# Nanobody changes against RNA polymerase subunit sigma-24

The target is RNA polymerase subunit sigma-24 from the Patescibacteria group.

Target sequence: MKKGSFEAFYNKNLDRIYRYVFFRVGRNRDVCEDLVSEIFMKALKHFEKYDPDISESAWIYRIAHNHLANHFRDTKQSADIDDVKFFLVGERGEETIITQEEQRHLYEALDKLEPDERRIVTMKYIEGYSYKEMSAVLDRTADALKVATHRTVKKLRSLLKSKKDYVSP

Starting nanobody, numbered sequentially along its chain: EVQLVESGGGLVQPGGSLRLSCAASGRTDSIRFMGWFRQAPGQEREFVALIQLRKGETDYSDSAKGRFTISRDNAKNTVYLQMNSLKPEDTGVYFCAAFLGRPGGLFYWGQGTQVTVSS

Computed backbone of the complex, before any changes:
Amino acid sequence: MKKGSFEAFYNKNLDRIYRYVFFRVGRNRDVCEDLVSEIFMKALKHFEKYDPDISESAWIYRIAHNHLANHFRDTKQSADIDDVKFFLVGERGEETIITQEEQRHLYEALDKLEPDERRIVTMKYIEGYSYKEMSAVLDRTADALKVATHRTVKKLRSLLKSKKDYVSP
Amino acid sequence: EVQLVESGGGLVQPGGSLRLSCAASGRTDSIRFMGWFRQAPGQEREFVALIQLRKGETDYSDSAKGRFTISRDNAKNTVYLQMNSLKPEDTGVYFCAAFLGRPGGLFYWGQGTQVTVSS
Repeated sequence: MKKGSFEAFYNKNLDRIYRYVFFRVGRNRDVCEDLVSEIFMKALKHFEKYDPDISESAWIYRIAHNHLANHFRDTKQSADIDDVKFFLVGERGEETIITQEEQRHLYEALDKLEPDERRIVTMKYIEGYSYKEMSAVLDRTADALKVATHRTVKKLRSLLKSKKDYVSP
Repeated sequence: EVQLVESGGGLVQPGGSLRLSCAASGRTDSIRFMGWFRQAPGQEREFVALIQLRKGETDYSDSAKGRFTISRDNAKNTVYLQMNSLKPEDTGVYFCAAFLGRPGGLFYWGQGTQVTVSS
């Protein structure tokens, strides 16, 4: 496969990496934009040596993941979602804006998931990866990821419904 | 909405030096990185050097390390590329680039400045 320009790579991957960072950093736009830019600076550094036959999505995801892991190890940062609209990406790529209250409940429910469960569902519905892309990143079959994601969504729905039940009385 | 204007190119002998400048105008407060790419005739644009405007962190291509230095003047919205020990292989059009780290962000290019290294 012939590798395109870095500009094309940047334009293709920017929004997805921004969502990855924003979900984990929250509303501090300057910090979020700095981190996103730093991730793409790292990608540029290695772009000429990157093998285009390797999944592009897996490659940039690993750079972003490692960069944020270093960021959080060196600093402690809370996610503050006030006044920031949050988008969920459906299975067909459609985007849905959720309210601040829905965001809070979602974050709380996600915290109750096992780390692998949380990673799968956030990749699919926050960051907008296809199962094929997730397969390349996580080294699991797309079918196994579909099953695991479906199971995790059911668990997540149960956690969200249980929370509403306690608020009613 | 961001414009980039390069200057400082020219003809120089091998071993010589040049200093390129790139002035940014427009919505400069949104720019996170500026840098330099170059293009020889018949070739793709290749990365040369990059600087993060807020933190000052830099990066260089293998061919530029040790010979080229990127720097910034944030008050003037300008970056510089000091090119020393120039080789004929450095000949090409040098483009300034700028990019943002936000959704819908654009990758901006200048018009380019010619650098020719020949005996």

Every structure and outcome here comes from computer prediction, and none from an experiment.

## Mutant 1: threonine in place of Lys55, aspartate in place of Gly101, phenylalanine in place of Gly104

How does the starting design respond to these changes in CDR2 and CDR3?

Prediction: The mutant scores far below the start and cannot be placed reliably on the target. Originally, Lys55 forms a salt bridge with target Glu38, Gly101 lies near target Glu33, and the Gly104 backbone hydrogen-bonds to target Asp15. Lost charge pairing, repulsion or crowding could each contribute. The start remains the running best.

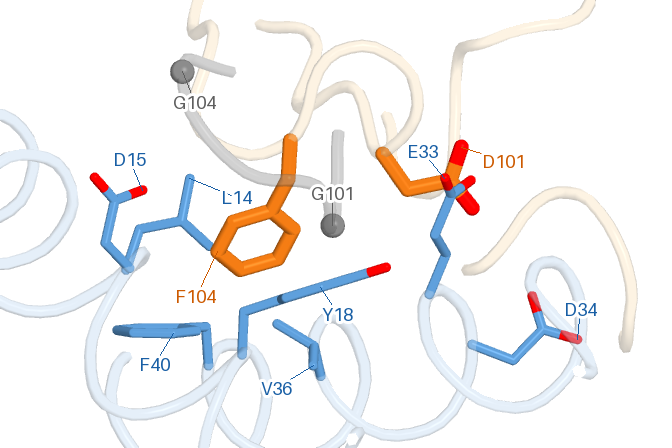
Phenylalanine in place of Gly104 and aspartate in place of Gly101, overlaid on the earlier pose near target Asp15, Tyr18 and Glu33, with old side chains gray, new ones orange and target residues blue. Each close-up shows one of several predicted models, with close polar atoms joined by dashes; a bond that most other predictions lack is treated as absent in the text.

## Mutant 2: valine in place of Leu100, glycine in place of Arg102, valine in place of Phe107

What do smaller residues in CDR3 do?

Prediction: Predicted affinity increases, and this mutant becomes the running best. Val100 keeps the backbone hydrogen bond to target Tyr10. Gly102 gives up arginine's packing against target Glu33, and Val107 holds target Glu7 and Tyr10 but releases Phe6.

Elsewhere, binder Phe33 trades target Glu38 for Tyr10 and Phe40, binder Gln52 switches its hydrogen bond from target Glu38 to Ser37, and binder Arg32 loses its salt bridge to target Asp34. A slimmer loop may seat the binder better against the aromatic rings, though no single change can take the credit.

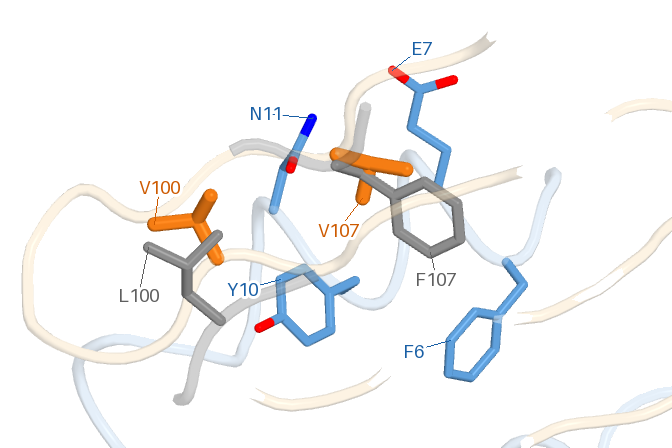
Valine in place of both Phe107 and Leu100, with target Phe6, Glu7, Tyr10 and Asn11.

## Mutant 3: tyrosine in place of Phe99

What follows from adding a hydroxyl to this CDR3 ring?

Prediction: The mutant is predicted to bind far more weakly and is set aside. Phe99 rests against target Phe6 and Tyr10, whereas tyrosine retains only Tyr10. This hydrophobic spot may lack room or a polar partner for the hydroxyl.

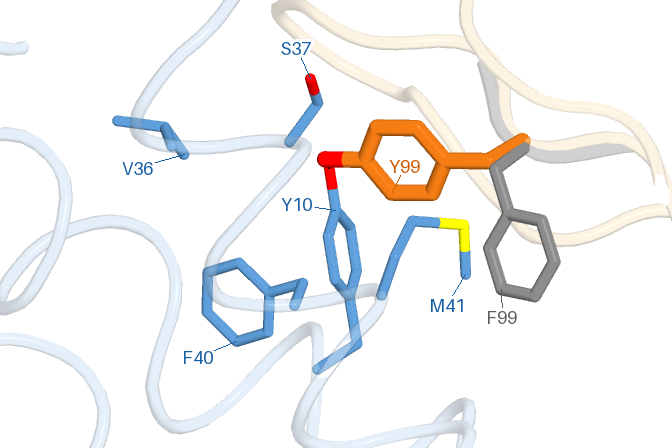
Tyrosine in place of Phe99 near target Tyr10 and Phe40, with the old binder overlaid on the new pose.

## Mutant 4: tyrosine in place of Leu50, tryptophan in place of Phe99, proline in place of Gly105

How do larger rings and a stiffer CDR3 fare?

Prediction: The mutant scores far below the running best, with no dependable pose, and is dropped. Before the changes, Leu50 in CDR2 packs against target Met41 and Leu44, Phe99 meets target Phe6 and Tyr10, and Gly105 skims target Asn11 and Leu14. Crowding and backbone strain are both plausible.

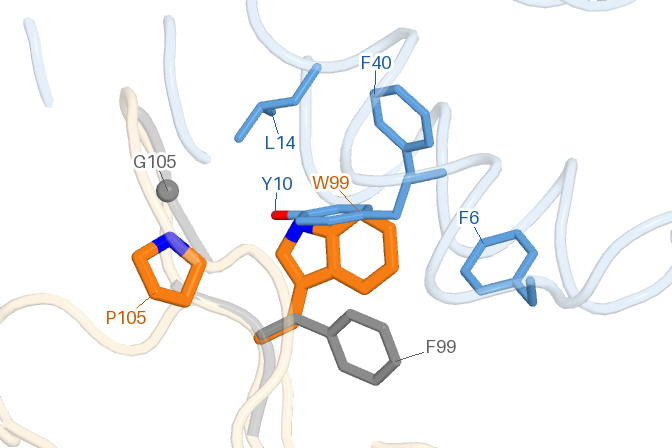
Tryptophan in place of Phe99 and proline in place of Gly105, overlaid on the earlier pose near target Phe6, Tyr10 and Leu14.

## Mutant 5: leucine in place of Phe33

Does this CDR1 position need a ring?

Prediction: Predicted affinity is about the same, so the running best stands. Leucine keeps phenylalanine's contacts with target Ser37 and Met41 but loses Tyr10 and Phe40. Binder Phe37 also leaves target Leu44, and binder Asp59 loses its salt bridge to target Lys45. A smaller hydrophobic residue apparently suffices, although the contacts do not explain why the losses cost so little.

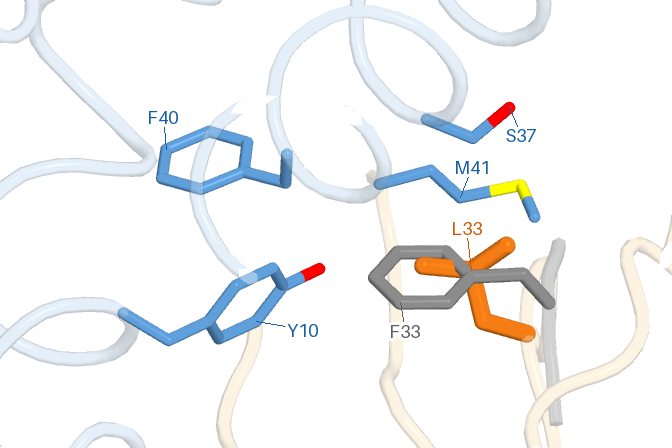
Leucine in place of Phe33, with target Tyr10, Ser37, Phe40 and Met41.

## Mutant 6: asparagine in place of Pro103

What happens with a flexible, polar residue here in CDR3?

Prediction: The change is predicted to diminish binding sharply and is not kept. Proline lies against target Tyr18, while asparagine only grazes target Leu14. Binder Gly104 loses its hydrogen bond to target Asp15, and binder Asp62 its salt bridge to target Lys49. Proline probably both supplies packing and shapes the loop.

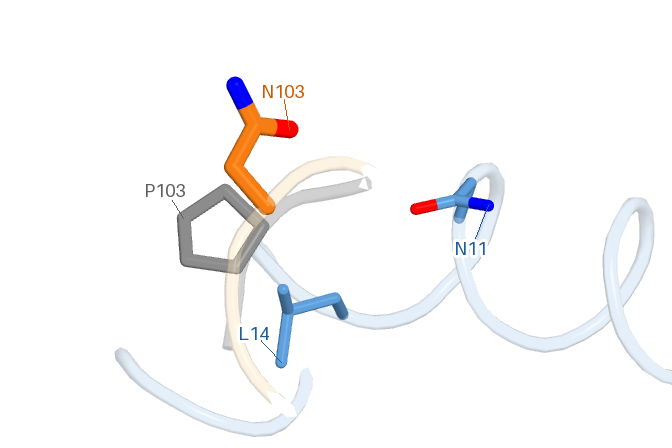
Asparagine in place of Pro103 near target Asn11 and Leu14, with the old binder overlaid on the new pose.

## Mutant 7: isoleucine in place of Arg54

How does a hydrophobic residue compare at this CDR2 position?

Prediction: Predicted affinity decreases greatly, so arginine stays. It packs against target Asp30 and Asp34 and forms a salt bridge with the latter, whereas isoleucine makes no lasting contact. Binder Arg32 picks up Asp34 without making good the loss. The acidic patch seems to favor a long, positive side chain here.

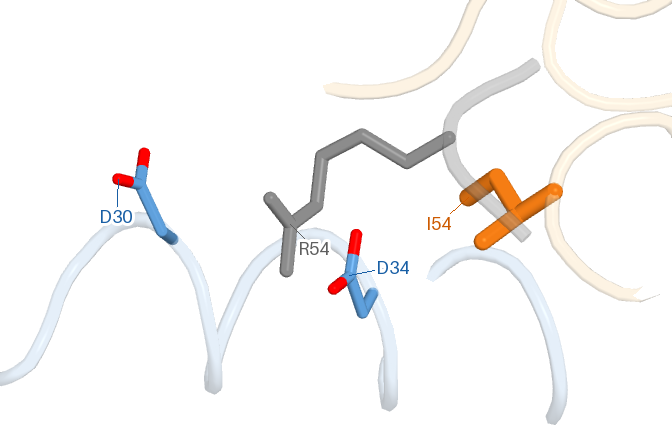
Isoleucine in place of Arg54, with target Asp30 and Asp34.

## Mutant 8: arginine in place of Pro103

What does a long, positive side chain do here in CDR3?

Prediction: The mutant is less likely to bind, by the model, and is discarded. Arginine loses proline's contact with target Tyr18 and only brushes target Asn11, Leu14 and Asp15. The binder shifts, gaining some contacts but pulling its Phe33 off target Tyr10 and Phe40. As with asparagine, the missing proline ring is a likely cause.

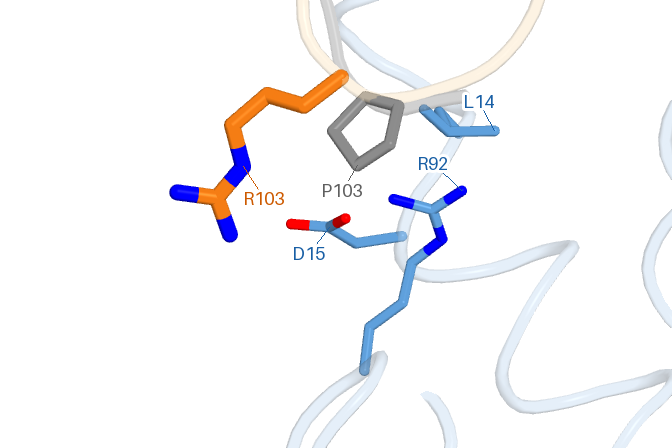
Arginine in place of Pro103 near target Leu14, Asp15 and Arg92, with the old binder overlaid on the new pose.

## Mutant 9: alanine in place of Arg54, aspartate in place of Glu57, serine in place of Gly104

What comes of shortening side chains in CDR2 while adding one in CDR3?

Prediction: The mutant scores far below the running best, has an uncertain pose and is not kept. Alanine cannot reproduce Arg54's salt bridge to target Asp34, and serine may disturb the Gly104 backbone bond to target Asp15. Glu57 has only slight contact, with target Met41. Mutant 7 makes the lost arginine a plausible contributor.

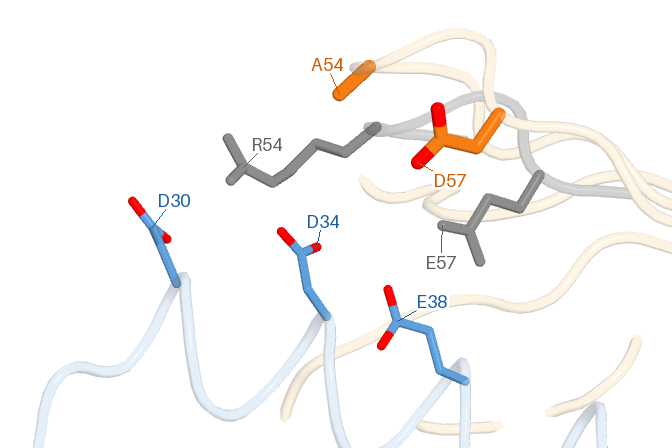
Alanine in place of Arg54 and aspartate in place of Glu57, with target Asp30, Asp34 and Glu38.

## Mutant 10: proline in place of Asp59

How much does this CDR2 charge matter?

Prediction: The mutant scores about level with the running best, which stays. Aspartate's salt bridge to target Lys45 gives way to proline packing on target Met41, and binder Gln52 regains its hydrogen bond to target Glu38. The gains may offset the loss, or the salt bridge may contribute little.

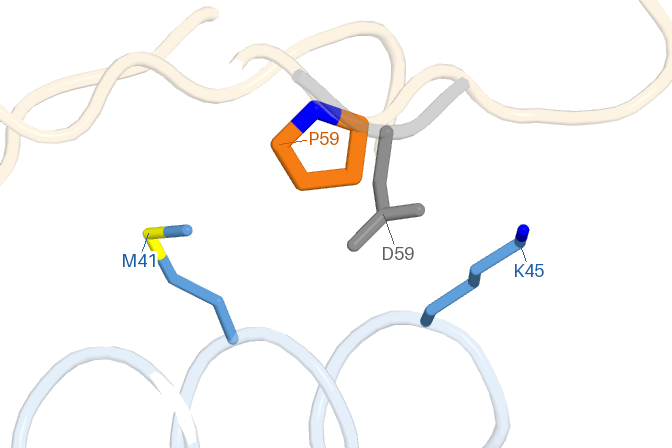
Proline in place of Asp59, with target Met41 and Lys45.

## Mutant 11: lysine in place of Gly104

What does a positive charge in CDR3 do beside target Asp15?

Prediction: The mutant is predicted to bind more weakly, so glycine stays. Lysine forms no salt bridge, loses the backbone hydrogen bond to Asp15 and only skims target Leu14. That bond may depend on a backbone shape that glycine adopts most easily.

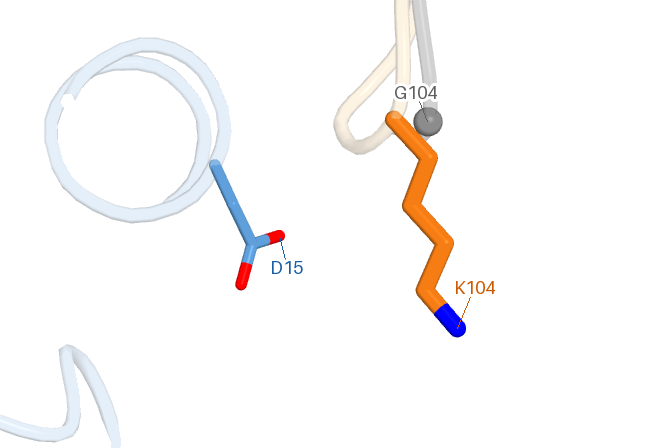
Lysine in place of Gly104, with target Asp15.

## Mutant 12: isoleucine in place of Arg32, tryptophan in place of Phe99, aspartate in place of Gly104

How does this combination across CDR1 and CDR3 fare?

Prediction: Predicted affinity decreases steeply, no reliable pose emerges, and the changes are dropped. Isoleucine cannot keep Arg32's salt bridges to target Asp30 and Glu33. Tryptophan may crowd target Phe6 and Tyr10, and aspartate may repel target Asp15. Their separate effects are unknown.

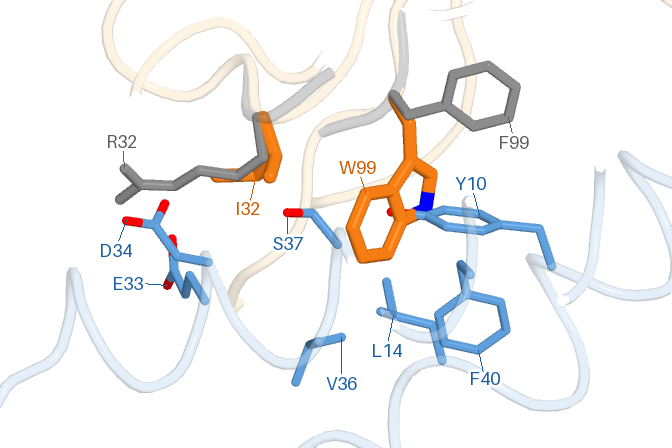
Tryptophan in place of Phe99 and isoleucine in place of Arg32, overlaid on the earlier pose near target Tyr10, Glu33 and Phe40.

## Mutant 13: alanine in place of Leu106

What is the effect of trimming this CDR3 side chain?

Prediction: The change is predicted to boost binding, giving a new running best. Leucine only grazes target Asn11, while alanine lightly touches target Tyr10, Asn11 and Leu14. Binder Gln52 also gains a hydrogen bond to target Glu38. Removing bulk may let the loop settle closer, though such light contacts only partly explain the gain.

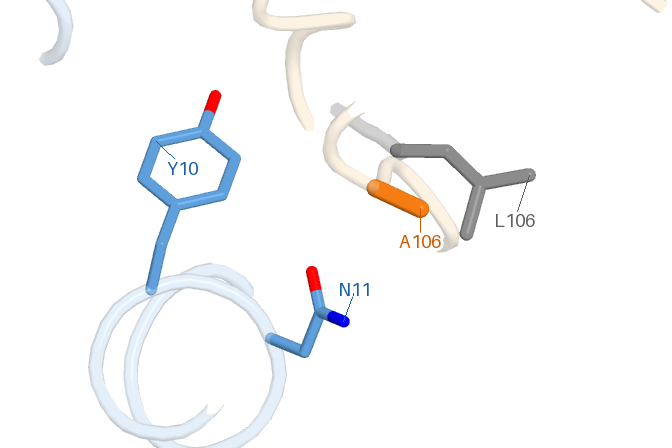
Alanine in place of Leu106, with target Tyr10 and Asn11.

## Mutant 14: isoleucine in place of Gln52, threonine in place of Lys55, alanine in place of Gly105

What happens when CDR2 becomes less polar and CDR3 gains a methyl group?

Prediction: The mutant scores below the running best and is set aside. Isoleucine packs against target Ser37, Glu38 and Met41 but lacks glutamine's hydrogen bonds to Ser37, Glu38 and the Asp34 backbone. Threonine loses lysine's salt bridge to Glu38. Ala105 adds packing on target Tyr10 and Leu14, yet binder Pro103 and Gly104 lose their hold on target Tyr18 and Asp15. Either loop could be responsible.

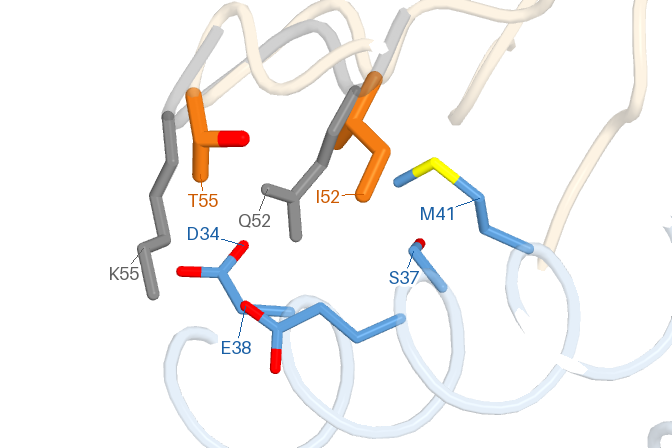
Isoleucine in place of Gln52 and threonine in place of Lys55, with target Asp34, Ser37, Glu38 and Met41.

## Mutant 15: leucine in place of Arg32

Does this CDR1 position need its charge?

Prediction: Predicted affinity is essentially unchanged, and the running best stands. The salt bridge to target Glu33 disappears, as does binder Gln52's bond to target Glu38, but leucine packs against target Glu33, Val36 and Ser37. The broader packing appears to compensate.

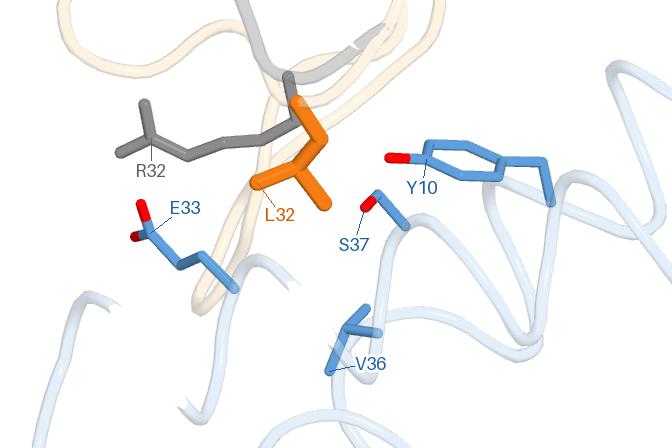
Leucine in place of Arg32, with target Tyr10, Glu33, Val36 and Ser37.

## Mutant 16: arginine in place of Gly101

What does a positive charge in CDR3 do beside target Glu33?

Prediction: The mutant is predicted to bind more weakly and is not kept. Where glycine makes only light contact, arginine forms a salt bridge with Glu33 and packs on target Tyr18. However, binder Pro103 loses Tyr18, and binder Trp109 loses its packing on target Glu7. The large side chain seems to gain its contacts at the expense of others.

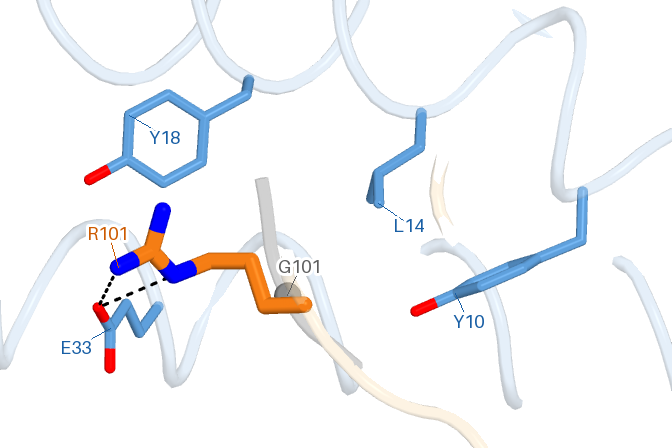
Arginine in place of Gly101, with target Tyr10, Leu14, Tyr18 and Glu33.

## Mutant 17: lysine in place of Glu57

What does reversing this CDR2 charge do?

Prediction: The mutant is about as likely to bind, by the model, so glutamate stays. Both residues brush target Met41, and lysine also approaches target Glu38 without forming a salt bridge. The position is probably too peripheral for its charge to matter much.

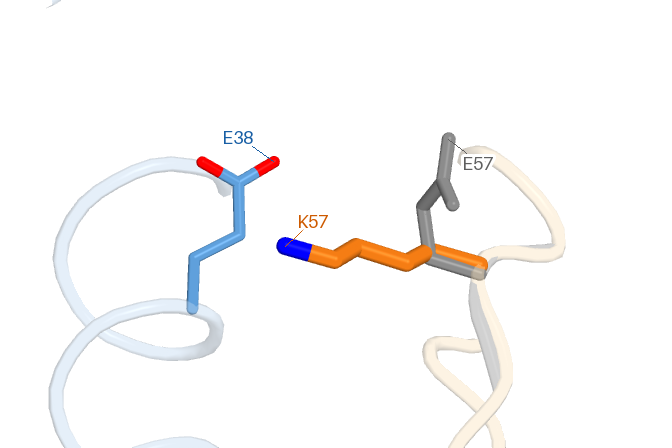
Lysine in place of Glu57, with target Glu38.

## Mutant 18: lysine in place of Arg32, serine in place of Asp59, methionine in place of Phe99

How does a fairly conservative change in each CDR fare?

Prediction: Predicted affinity decreases, and the changes are dropped. Lys32 keeps the salt bridge to target Glu33, and Met99 still meets target Phe6 and Tyr10. Ser59 touches target Met41 and Lys45 but forms no salt bridge. Binder Phe33 loses target Tyr10 and Phe40, and binder Gln52 loses its bond to the target Asp34 backbone. Positions 32 and 59 tolerate other single changes, so methionine is a suspect, but it is not tested alone.

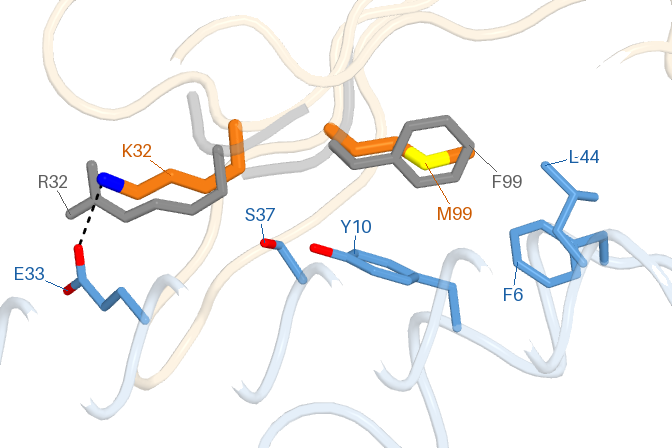
Lysine in place of Arg32 and methionine in place of Phe99, with target Phe6, Tyr10 and Glu33.

## The final design

The overall best is mutant 13, which is predicted to bind more tightly than the start, with a moderately confident interface. It carries valine in place of Leu100, glycine in place of Arg102, alanine in place of Leu106 and valine in place of Phe107.

Final sequence: EVQLVESGGGLVQPGGSLRLSCAASGRTDSIRFMGWFRQAPGQEREFVALIQLRKGETDYSDSAKGRFTISRDNAKNTVYLQMNSLKPEDTGVYFCAAFVGGPGGAVYWGQGTQVTVSS

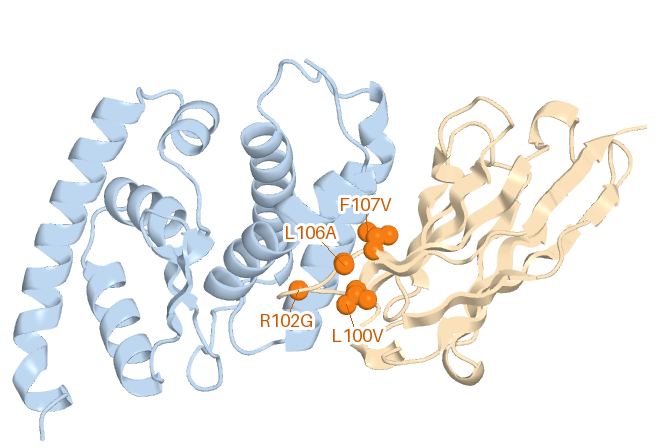
The final complex, with the target pale blue, the binder pale orange and side chains that differ from the start as orange spheres.

## What this target wants from a binder

The predictions favor hydrophobic cover along the target's helices: binder Phe99 against Phe6 and Tyr10, phenylalanine or leucine at 33 against Met41, and binder Phe37, Phe47 and Leu50 against Leu44. Around the target's acidic Asp30, Asp34 and Glu38, they favor arginine at binder position 54 and, less certainly, Gln52 and Lys55.

They also favor a compact CDR3, with Pro103 on target Tyr18, glycine at 101 and 104, and alanine at 106. This loop bonds to target Tyr10, Asn11 and Asp15 through its backbone, with framework Trp109 holding target Glu7 alongside. Binder positions 32, 57 and 59 tolerate some changes of charge.

The predictions argue against enlarging Phe99, replacing Pro103, removing the charge at 54, or putting long side chains at 101 or 104, even when an opposite charge on the target lies nearby.